Student: The target is a pentapeptide repeat-containing protein from Nitrospinota: MSNTDSRTSKENSPSAAELKTILFKHKTWLETNGRDGEQANLKDCHLKGAVLLGADLRKANLEGAYLYGAYLKNANLENSNLRGANLRGANLRWTNLKNADMKNANLIRADFMQAEIKNTSLEGANLKMAEGLTPEQLASAHTDEKTILPA

The starting binder is: SRERRRRRRGREAFDEIVEAMPPRDRRRFERALRESGGDPDNLIAVANALAEVYPNDDEEFDKYNRIVNKYMNA

Tutor: Every structure and outcome here comes from computation, with no affinity measured.

Student: The binder's A47, in helix 3, rests against target Y71. What does A47T do to target engagement?

Tutor: Much weaker engagement is predicted, with no reliable bound structure. Threonine's branched side chain may crowd a spot that suits a lone methyl group.

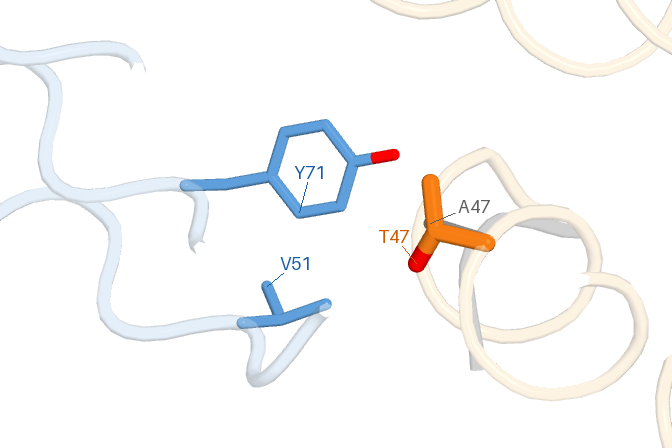
A47T near target V51 and Y71, with the old side chain gray, the new one orange and target residues blue. Throughout, dashed lines are the polar contacts of just the one model drawn; only those that persist from model to model count as bonds in the text.

Student: Loop residue D57 only grazes target K48. What verdict would you give D57F?

Tutor: Unfavourable; predicted binding drops sharply, and the placement is uncertain. So faint a contact hardly explains that, though the negative charge might matter near the lysine.

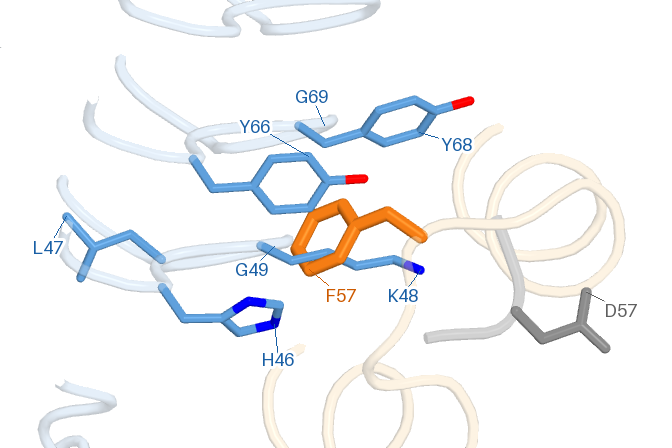
D57F, overlaid on the earlier pose, near target K48, Y66 and Y68.

Student: Binder N73, in helix 4, hydrogen-bonds to target N91 and lies against R93. Suppose we introduce N73S?

Tutor: Binding would likely weaken greatly, and no dependable complex emerges. Serine is polar too, but perhaps too short to reach those partners.

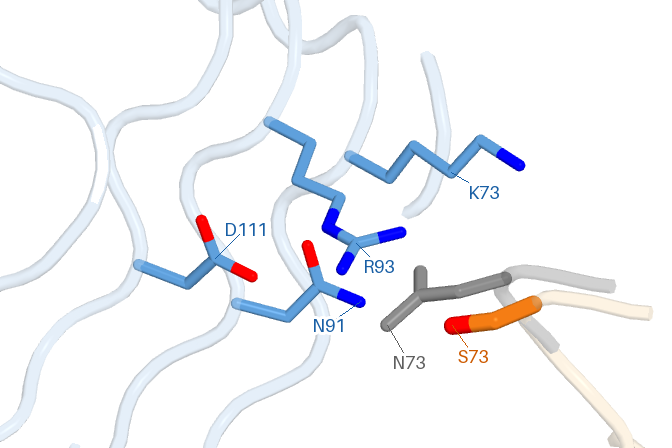
N73S near target N91 and R93.

Student: F61, in helix 4, covers target K48, G49 and Y68. Would F61I tighten or loosen the grip?

Tutor: Loosen it a lot, the prediction says, leaving the binder without a clear position. Isoleucine stays hydrophobic but probably cannot replace a flat ring on this patch.

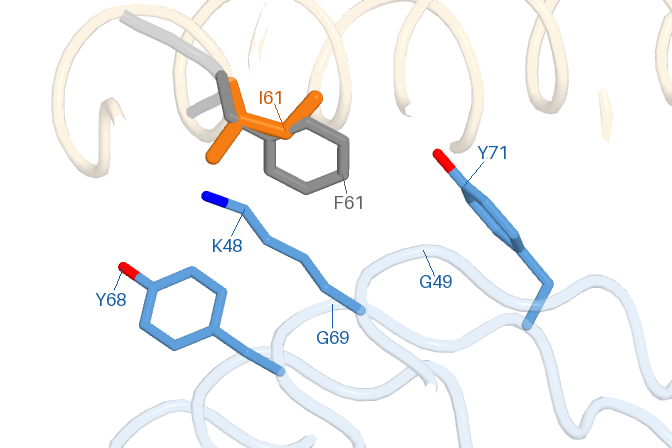
F61I, overlaid on the earlier pose, near target K48, G49 and Y68.

Student: N69, in helix 4, touches target Y71 and hydrogen-bonds to N91. Tighter or looser after N69H?

Tutor: Far looser in the model, with no trustworthy arrangement. Histidine can hydrogen-bond, but its ring may not fit where the small amide does.

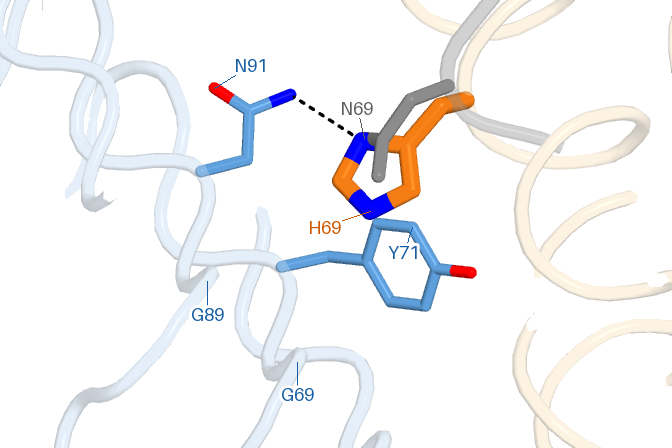
N69H near target Y71 and N91.

Student: M72, in helix 4, packs against target L53 and Y71, and a backbone hydrogen bond links it to target K73. Does M72T raise, lower or preserve binding?

Tutor: It lowers predicted binding, and the pose becomes doubtful. A short, partly polar side chain presumably covers those hydrophobic neighbours poorly.

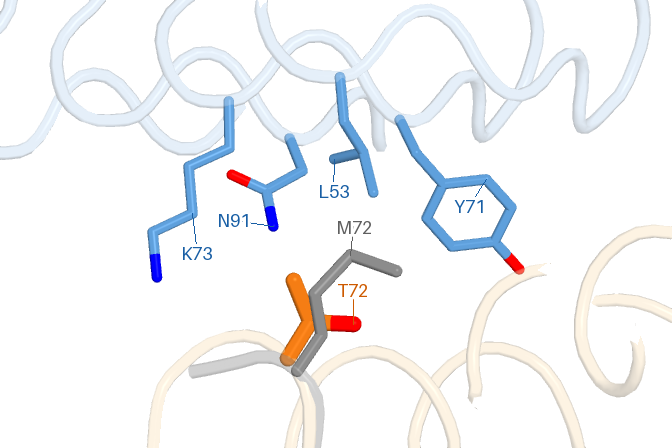
M72T near target L53, Y71 and K73.

Student: D58, in helix 4, forms a salt bridge with target K48, hydrogen-bonds to Y66 and contacts Y68. What do you predict for D58L?

Tutor: Probably much weaker engagement, without a settled pose. Leucine's side chain can make neither polar interaction, which may account for the loss.

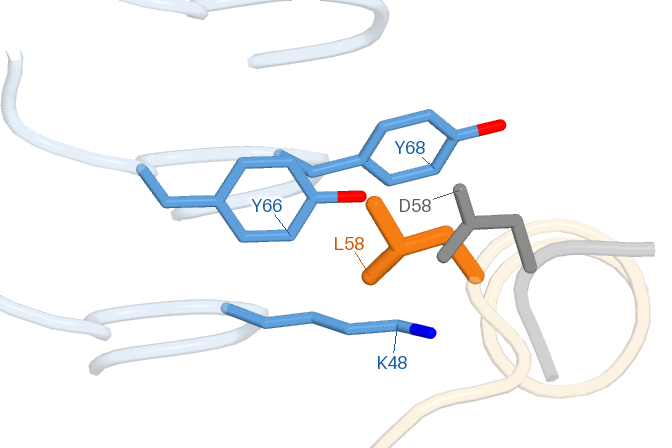
D58L, overlaid on the earlier pose, near target K48, Y66 and Y68.

Student: And your verdict on D58N, which gives that same partner of K48 and Y66 an amide?

Tutor: Unfavourable; computed binding falls steeply, and the complex is again uncertain. Asparagine keeps aspartate's size and can hydrogen-bond, so the missing charge is the likely cause.

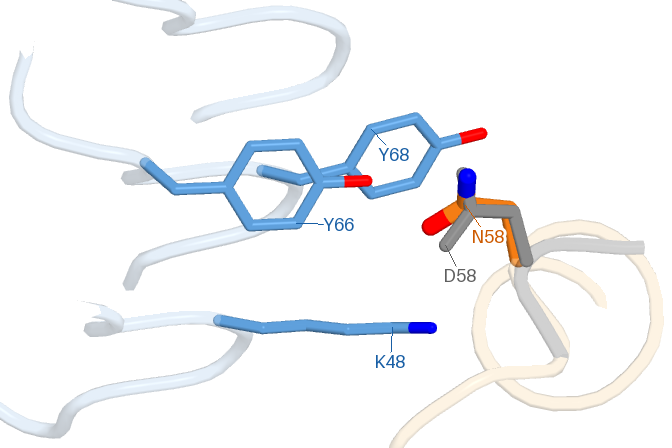
D58N, overlaid on the earlier pose, near target K48, Y66 and Y68.

Student: Suppose N69Q lengthens the amide that meets target Y71 and N91. What happens?

Tutor: Binding would probably weaken greatly; no convincing placement appears. Both histidine and glutamine are larger than asparagine, suggesting that this position needs a precise reach.

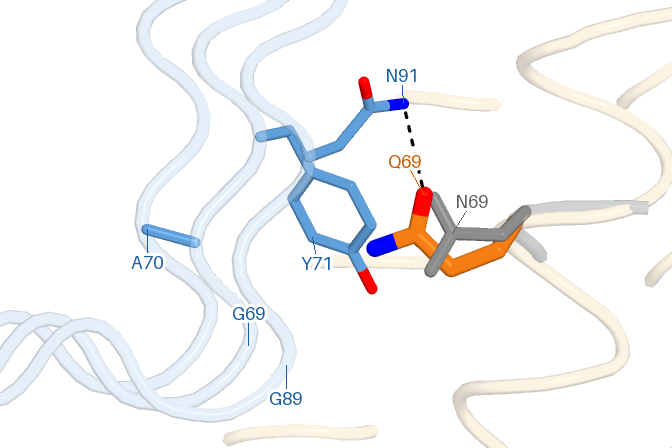
N69Q near target Y71 and N91.

Student: Would D58Y, putting a ring where aspartate meets target K48, Y66 and Y68, tighten or loosen the grip?

Tutor: It is expected to loosen it sharply, with the pose unresolved. All three replacements remove the carboxylate, which points to the salt bridge as an anchor.

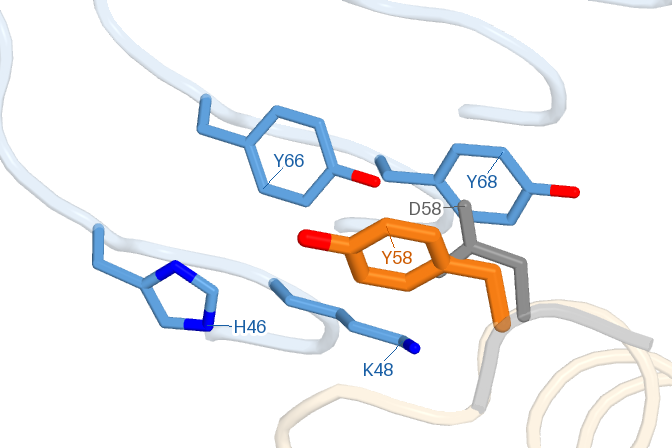
D58Y, overlaid on the earlier pose, near target K48, Y66 and Y68.

Student: The binder's V68, in helix 4, leans on target Y71. Tighter or looser after V68T?

Tutor: Looser, by prediction, and the bound geometry is unreliable. Threonine has nearly valine's shape, so swapping a methyl for a hydroxyl beside the ring is the likely cost. The starting binder remains the working design.

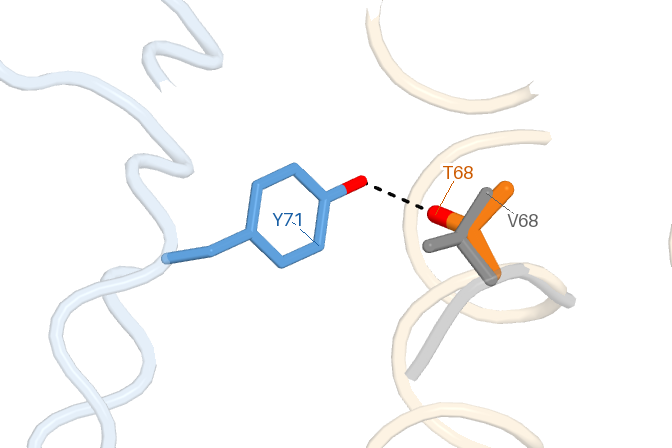
V68T beside target Y71.

Student: Consider F61Y, adding a hydroxyl to the ring over target K48, G49 and Y68. Does it raise, lower or preserve binding?

Tutor: It raises predicted binding, and this becomes the working design. Y61 still packs against K48 and Y68, loses the G49 contact and gains a hydrogen bond to target Y71. Keeping the ring while adding a polar link plausibly explains the gain.

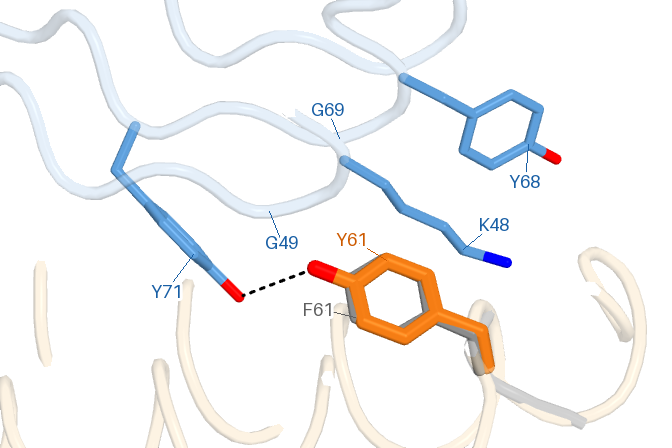
F61Y near target K48, G49, Y68 and Y71.

Student: P55, in the loop before helix 4, just brushes target H46 and K48. What follows from P55R for engagement?

Tutor: Probably much stronger engagement, so the substitution joins F61Y in the working design. R55 hydrogen-bonds to target S13, lies against H46 and has a backbone hydrogen bond with K48. Arginine's length seems to reach surface that proline cannot, though freeing the backbone from proline's ring could also contribute.

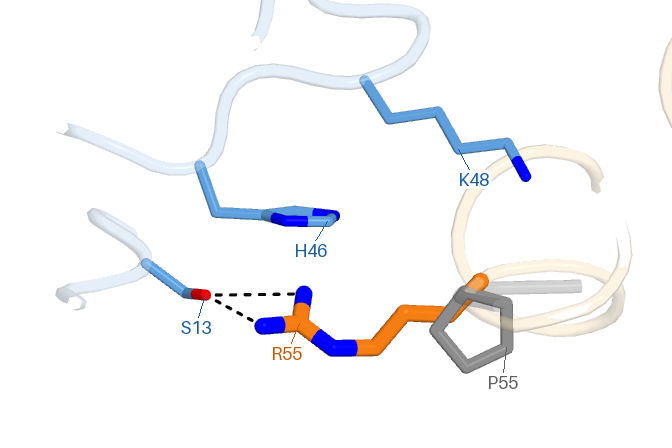
P55R near target S13, H46 and K48.

Student: M72 still meets target L53, Y71 and K73. What verdict would you give M72I?

Tutor: Favourable; modelled binding goes up, and the working design takes it on. I72 keeps the same partners, so the contacts alone don't explain the gain. A less flexible hydrophobic side chain may sit more snugly. Threonine is also branched, so its poorer result likely reflects size or polarity.

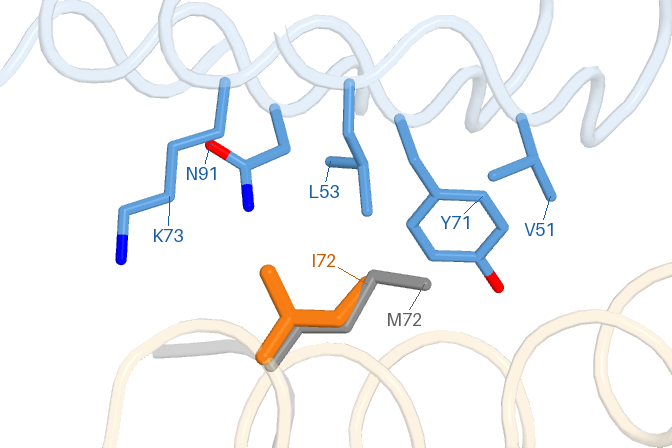
M72I near target L53, Y71 and K73.

Student: Y61 packs against target K48 and Y68 and hydrogen-bonds to Y71. Suppose it becomes arginine, Y61R?

Tutor: Binding would likely fall far below the working design's, with no credible pose. As with isoleucine, the aromatic ring is gone, and a positive charge near K48 may add repulsion. Y61 stays.

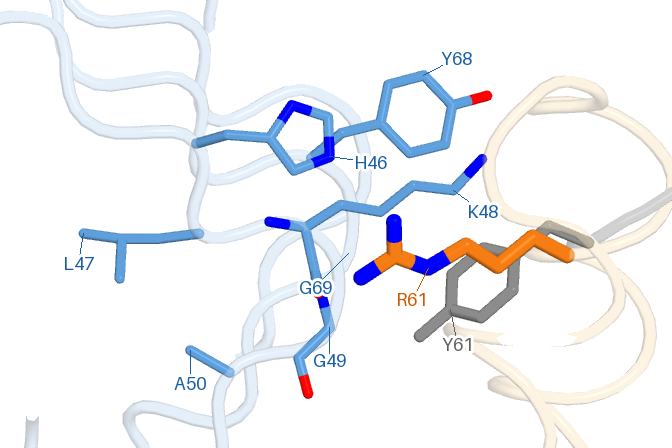
Y61R, overlaid on the earlier pose, near target K48, G49 and Y68.

Student: I44, in helix 3, touches target V51 in the working design. Would I44T tighten or loosen the grip?

Tutor: Neither, likely. T44 still touches V51, suggesting that this contact tolerates a smaller, more polar residue. With no predicted gain, I44 stays.

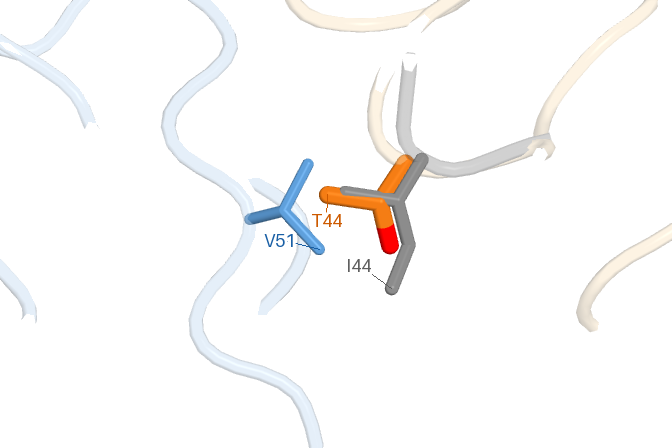
I44T beside target V51.

Student: Tighter or looser after V68F, which enlarges the binder residue resting on target Y71?

Tutor: Looser, in the prediction, so V68 stays. F68 still packs against Y71, and the contacts don't reveal the cost. Alongside V68T, it suggests the position prefers something both compact and nonpolar.

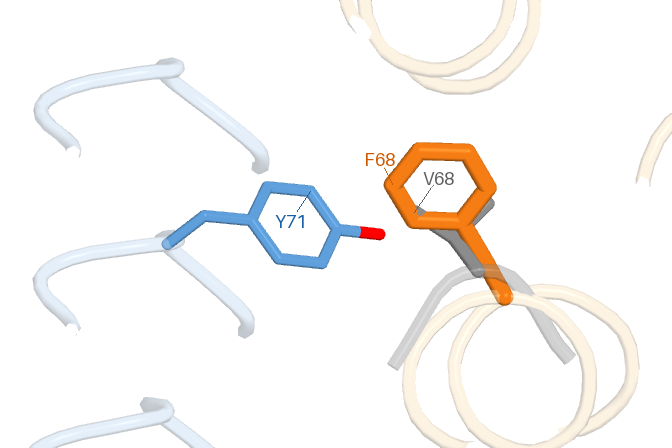
V68F beside target Y71.

Student: Which design is best overall?

Tutor: The one combining F61Y, P55R and M72I, which has a confidently modelled interface and far better predicted binding than the start: SRERRRRRRGREAFDEIVEAMPPRDRRRFERALRESGGDPDNLIAVANALAEVYRNDDEEYDKYNRIVNKYINA

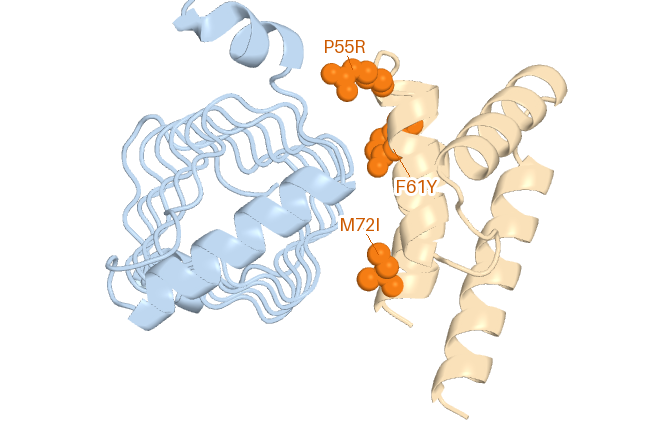
The final complex, with the target pale blue, the binder pale orange and the side chains changed by P55R, F61Y and M72I as orange spheres.

Student: What does this target want from a binder?

Tutor: The predictions favour a helix 4 that serves two patches. Around target K48, Y66 and Y68, they favour aspartate at binder position 58 and an aromatic ring at 61, preferably tyrosine, which also reaches Y71. Arginine at loop position 55 extends the interface to target S13 and H46, and aspartate is preferred to phenylalanine at 57.

Around target Y71 and L53, they favour modest nonpolar side chains: alanine at 47, valine at 68 and isoleucine at 72. Asparagines at 69 and 73 supply hydrogen bonds to target N91. Binder Y54, D62 and N65 also form polar links, with target K48, R109 and Y71 respectively, but no design tests them.

The changes to avoid are removing the charge at 58 or the ring at 61, enlarging 68 or 69, shortening 73, and putting threonine against Y71 at 47, 68 or 72. Position 44 appears more forgiving.